# Shaping a minibinder for a bacterial LuxR family transcriptional regulator

Target sequence: MKLKRRKAQQSQRRQFFTIILCPDPVAEVLLRQVLPSEFFSIKEPPSFDADLFIVEEGLLTPTEQKILRALVELGTLKAVAERLHYHPVTVKRYLRSICRKLKVKTALQATALATRLGLI

Starting binder, 70 residues: MRRFASDEERDRFVAEALELAEVFIRANGAPAYVFYLMPRLLPRLDPDAPDEAQGPYISAEEYLERVRRQ

The site combines a hydrophobic patch (target Phe16, Leu31, Val34, Phe39 and Phe40), a strand running from Leu52 to Glu56, and helical residues Arg116 and Leu117. The binder lays its first helix over the patch, pairs its own strand with the target's, and reaches Arg116 with a loop.

All structures and outcomes here are computed, and only experiments could confirm them. Each mutant carries swaps in the binder and is compared with the current lead, initially the starting binder.

## Mutant 1

What happens with arginine in place of Phe13 and tyrosine in place of Leu41?

Result: The pair is expected to hurt. Phe13 lies against target Gln15 and Phe16, and Leu41 against target Asp51, but the mutant has no reliable placement. A charge may suit that aromatic surface poorly, though either swap could be responsible.

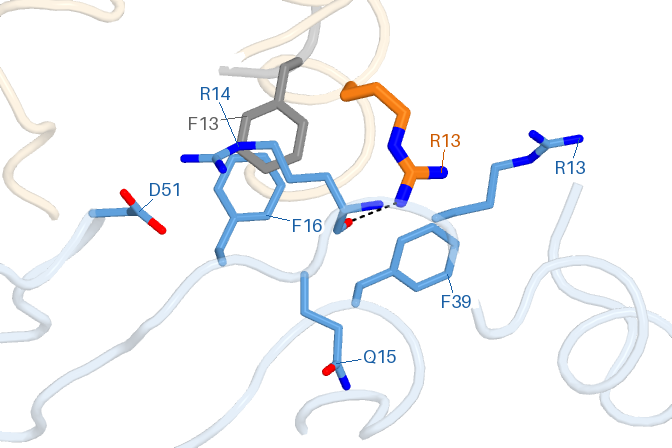
Arginine in place of Phe13 near target Gln15 and Phe16, with the old side chain gray, the new one orange and target residues blue. Dashes in these pictures mark polar contacts in a single prediction; the text goes by what most predictions agree on, which may be fewer bonds.

## Mutant 2

How does the binder fare with serine in place of Phe24 and threonine in place of Tyr33?

Result: It scores below the current lead. Phe24 covers target Val34 and Pro36, while Tyr33 spans target Cys22, Leu31 and Ile54 through Glu56. Shrinking both may remove too much nonpolar contact, and the binding mode becomes uncertain.

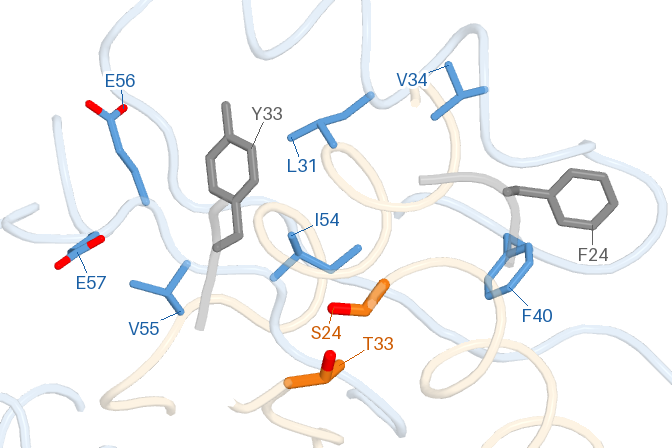
Serine in place of Phe24 and threonine in place of Tyr33, overlaid on the earlier pose near target Leu31, Val34 and Ile54.

## Mutant 3

What does glutamine in place of Phe24 do?

Result: The swap is predicted to improve binding, and this mutant becomes the current lead. Gln24 keeps target Val34 but releases Pro36, which binder Leu20 picks up, while binder Glu16 reaches target Phe39. A slimmer, flexible side chain may let the helix settle better.

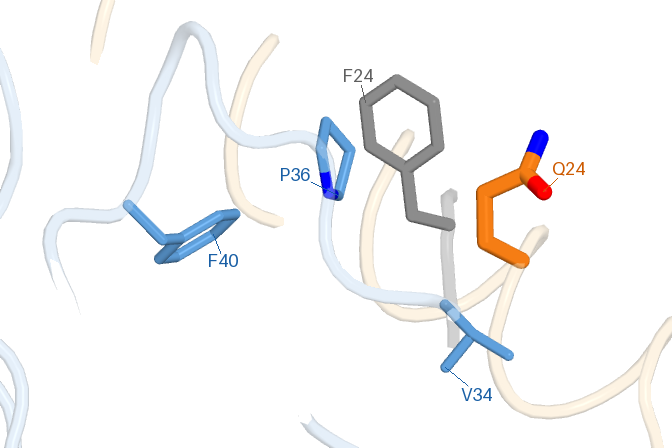
Glutamine in place of Phe24, with target Val34, Pro36 and Phe40.

## Mutant 4

What follows from threonine in place of Val34, phenylalanine in place of Leu42 and lysine in place of Tyr57?

Result: The mutant underperforms in silico, and its position on the target is unresolved. Binder Val34 and Leu42 make little or no contact. Tyr57, however, hydrogen-bonds to the backbone of target Phe48, Ala50 and Arg116 and nestles against Phe53 and Leu117, making its loss the likeliest cause.

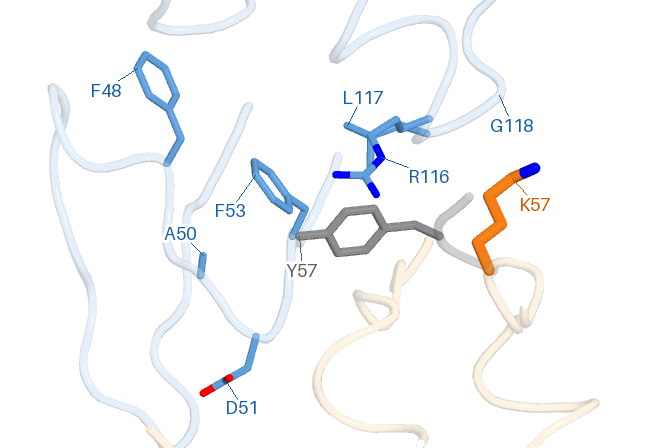
Lysine in place of Tyr57, with target Ala50, Phe53, Arg116 and Leu117.

## Mutant 5

What about phenylalanine in place of Ile25, alanine in place of Phe35 and valine in place of Leu37?

Result: The modelled interface deteriorates. Phe25 extends the helix's contact from target Leu31 to Val34 and Leu35, while positions 35 and 37 only graze the target strand, before and after. The contacts do not explain the decline, though smaller strand residues might leave the binder less well filled.

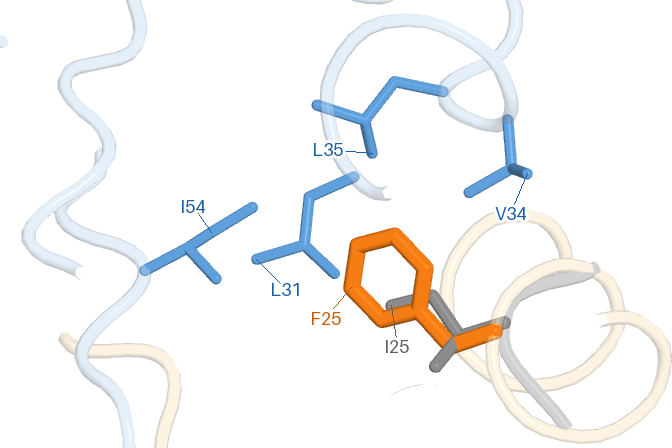
Phenylalanine in place of Ile25, with target Leu31, Val34 and Leu35.

## Mutant 6

How do histidine in place of Tyr33 and tyrosine in place of Leu37 perform?

Result: Together they are expected to hurt badly. Tyr33 rests on target Glu56 and Leu37 skims target Asp51 and Leu52, whereas the mutant finds no dependable pose. Added polarity or bulk may disturb the strand pairing.

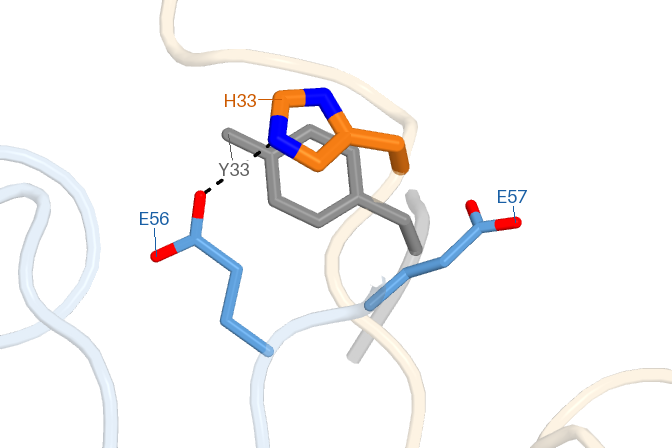
Histidine in place of Tyr33, with target Glu56 and Glu57.

## Mutant 7

What comes of phenylalanine in place of Arg3, glutamate in place of Phe4 and glycine in place of Phe13?

Result: The mutant scores far below the current lead and cannot be placed with confidence. All three original residues contact target Arg14, Arg3 through its backbone, and Phe13 also meets target Phe16 and Phe39. Glycine removes that ring and may loosen the helix, but its share is unknown.

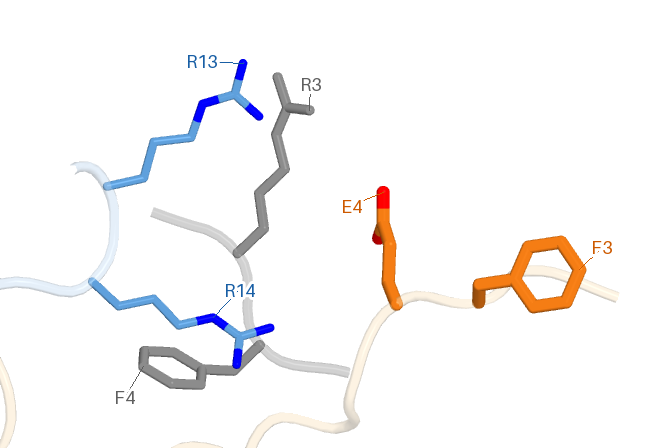
Phenylalanine in place of Arg3 and glutamate in place of Phe4, overlaid on the earlier pose near target Arg13 and Arg14.

## Mutant 8

What is the effect of glutamate in place of Tyr57?

Result: This swap is predicted to impair binding severely, leaving no trustworthy pose. Glutamate cannot reproduce the ring's fit against target Phe53 and Leu117, and lacks the hydroxyl that probably donates a hydrogen bond near target Phe48 and Ala50. With the lysine mutant, this suggests neither charge substitutes for tyrosine.

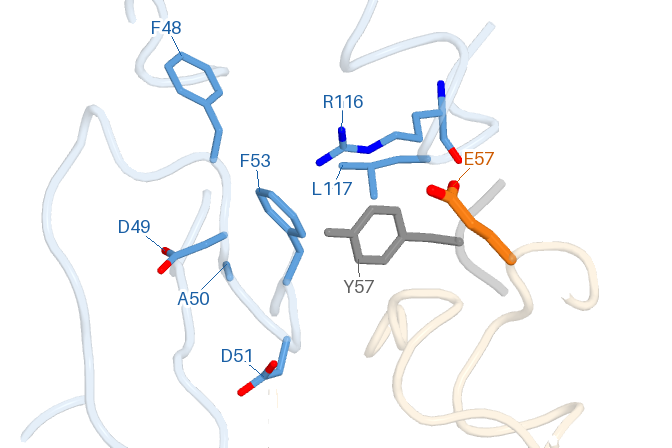
Glutamate in place of Tyr57, with target Phe48, Ala50, Phe53 and Leu117.

## Mutant 9

What happens with tryptophan in place of Tyr33, histidine in place of Phe35 and asparagine in place of Pro39?

Result: The modelled interface deteriorates sharply, with no settled arrangement. In the current lead, Tyr33 meets target Glu56, Phe35 brushes target Phe53 and Ile54, and Pro39 has no lasting contact. Crowding, added polarity or a looser second helix could each contribute.

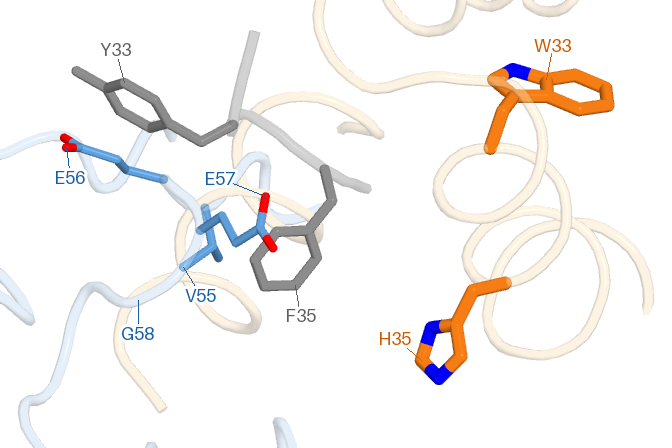
Tryptophan in place of Tyr33 and histidine in place of Phe35, overlaid on the earlier pose near target Val55 and Glu56.

## Mutant 10

What does proline in place of Leu42 do?

Result: It underperforms by a wide margin in silico, and the pose becomes doubtful. Leu42 makes no sustained target contact, so the cause is probably internal: proline lacks the backbone NH needed within a helix and may distort the binder's second one.

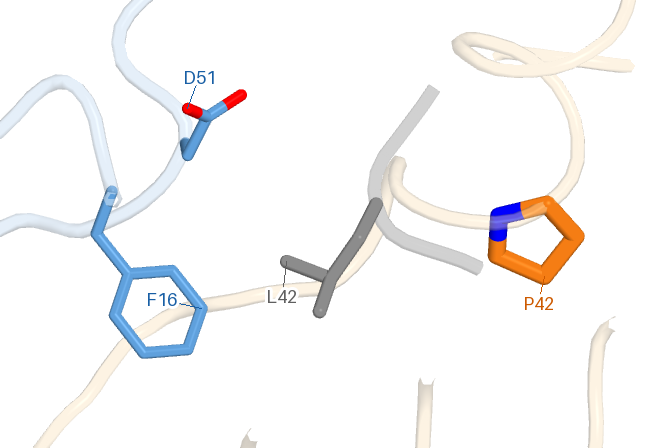
Proline in place of Leu42, overlaid on the earlier pose near target Phe16 and Asp51.

## Mutant 11

How does valine in place of Ala17 fare?

Result: It is expected to hurt greatly. Ala17 sits against target Phe16 and Phe39, and with valine no convincing complex emerges. Two extra methyl groups probably overfill a tight space, and branching near the backbone also suits helices less well.

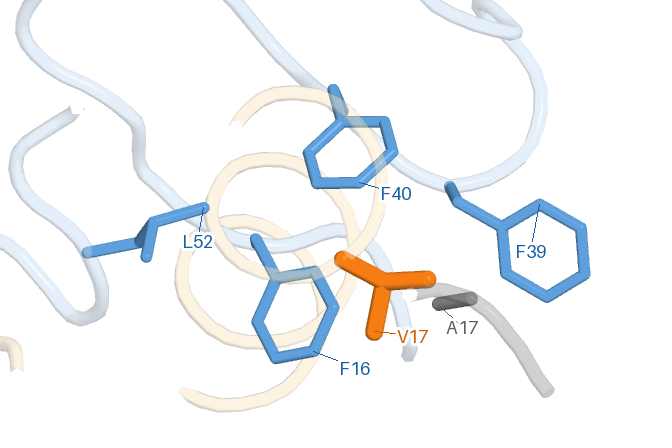
Valine in place of Ala17, overlaid on the earlier pose near target Phe16, Phe39 and Phe40.

## Mutant 12

What follows from serine in place of Met38 and phenylalanine in place of Gln54?

Result: The modelled interface improves, and both swaps enter the current lead. Where Met38 only grazes target Asp51, Ser38 forms a backbone-to-backbone hydrogen bond, apparently extending the strand pairing. Gln54 has no stable contact, but the backbones of binder Ala53, Phe54 and Gly55 now bond to target Arg116. Better backbone positioning may be the benefit, from either swap or both.

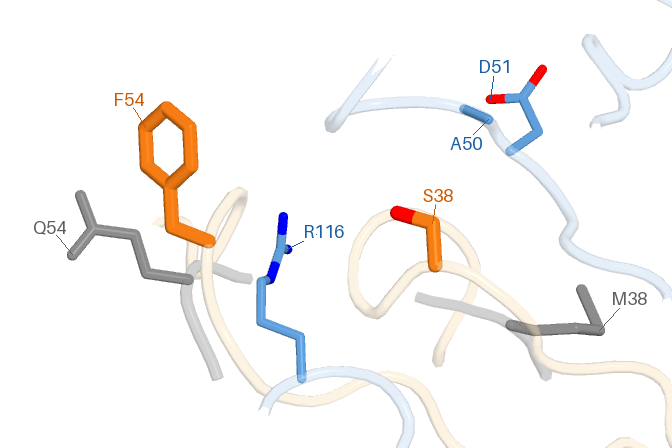
Serine in place of Met38 and phenylalanine in place of Gln54, with the old binder overlaid on the new pose near target Asp51 and Arg116.

## Mutant 13

What about tyrosine in place of Phe4, glutamine in place of Glu9 and tyrosine in place of Phe13?

Result: The mutant scores about level with the current lead, which is retained. Tyr13 preserves the ring contacts and adds a hydrogen bond to target Arg14's backbone, and binder Tyr36 gains target Leu119. Position 4 loses Arg14, while position 9 stays off the interface. Gains and losses may cancel.

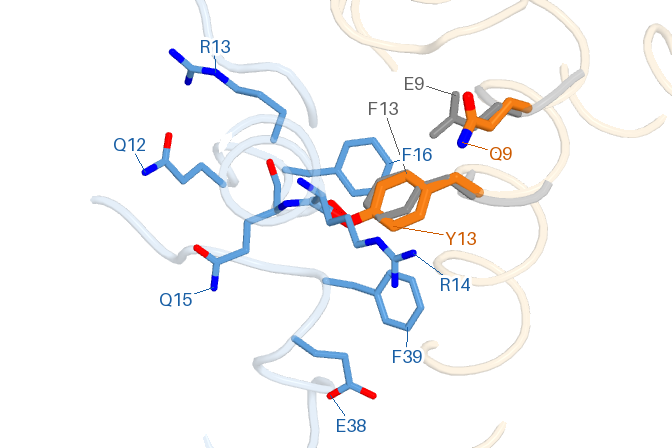
Tyrosine in place of Phe13 and glutamine in place of Glu9, with target Arg14, Phe16 and Phe39.

## Mutant 14

How do methionine in place of Tyr33, phenylalanine in place of Leu41 and proline in place of Ala53 perform?

Result: The trio outperforms the current lead in silico and is carried forward. Met33 keeps target Cys22, Leu31, Ile54 and Glu56, dropping Val55. Phe41 adds target Asp51 to the existing Phe16 contact, and Pro53 retains the backbone bond to target Arg116. Binder Arg10 and Val14 gain target Phe39, and Phe13 gains target Pro36. Flexible methionine and a stiffer loop may both help, but no swap is isolated.

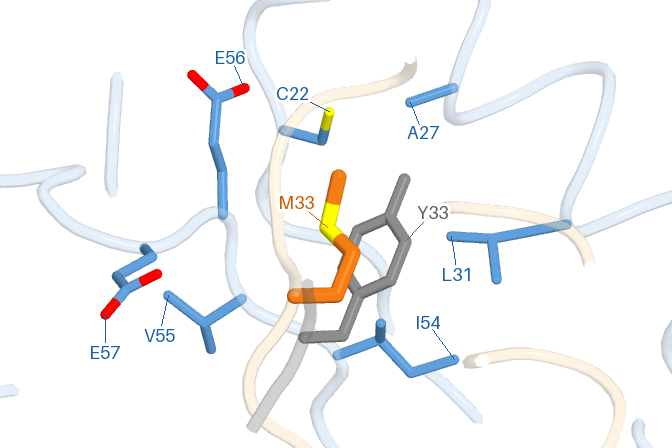
Methionine in place of Tyr33, with target Cys22, Leu31, Ile54 and Glu56.

## Mutant 15

What is the effect of histidine in place of Leu37?

Result: Binding is predicted to be strongly impaired. Leu37 leans on target Phe16, whereas histidine only skims target Asp51 and Leu52. Binder Arg10 and Leu18 lose contacts too, and Arg40 loses its salt bridge to target Asp49. A polar ring seems a poor match for this hydrophobic spot.

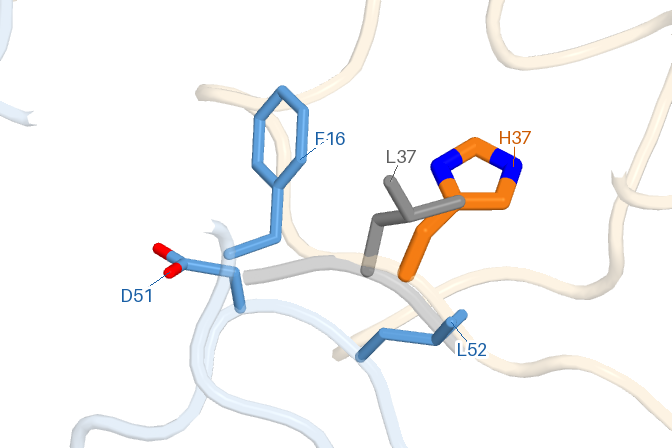
Histidine in place of Leu37, with target Phe16, Asp51 and Leu52.

## Mutant 16

What does leucine in place of Ala30 do?

Result: It is expected to help, and joins the current lead. Alanine reaches only target Ala27, while leucine also covers target Leu30 and Leu31, plausibly burying more nonpolar surface. The binder shifts: its Phe13 trades target Pro36 for Arg14 and Phe16, and its Glu16 replaces Phe4 and Arg10 against target Phe39.

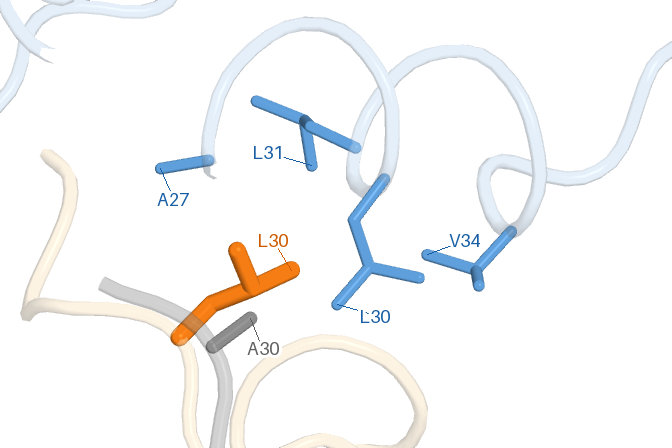
Leucine in place of Ala30, with the old binder overlaid on the new pose near target Ala27, Leu30 and Leu31.

## Mutant 17

What comes of glycine in place of Asn28 and histidine in place of Phe35?

Result: The mutant scores far below the current lead. Glycine gives up Asn28's contact with target Leu30, and of Phe35's partners, target Phe40, Leu52 and Ile54, histidine keeps only Ile54. Binder Phe41 gains target Asp51, but this apparently cannot offset the lost hydrophobic cover or a looser helix.

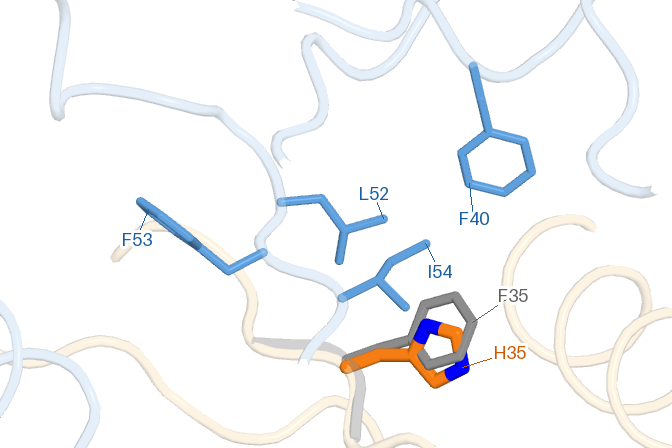
Histidine in place of Phe35, with target Phe40, Leu52 and Ile54.

## The final design

Mutant 16 is the best overall, scoring far above the starting binder with a confidently predicted interface. Its swaps give it Gln24, Leu30, Met33, Ser38, Phe41, Pro53 and Phe54.

Final sequence: MRRFASDEERDRFVAEALELAEVQIRANGLPAMVFYLSPRFLPRLDPDAPDEPFGPYISAEEYLERVRRQ

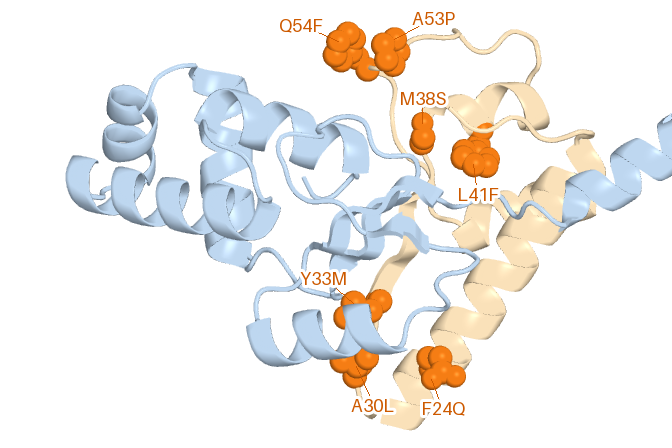
The final complex, with the target pale blue, the binder pale orange and side chains that differ from the start as orange spheres.

## What this target wants

The predictions favor a binder strand whose backbone pairs with target Asp51, Phe53, Val55 and Glu57, with nonpolar side chains beside it: Met33, Phe35 and Leu37. Binder Arg40 adds salt bridges to target Asp49 and Asp51.

Against the hydrophobic patch, they favor an aromatic ring at binder position 13, tiny alanine at 17, glutamine over phenylalanine at 24, and leucine at 30. At target Arg116 and Leu117, they favor backbone hydrogen bonds from binder residues 53 to 55, with Tyr57 supplying both a ring and a hydroxyl.

The clearest things to avoid are branching at 17, histidine at 37, proline at 42 and glutamate at 57. Lysine at 57 and histidine at 35 also look unfavorable, though they appear only alongside other swaps.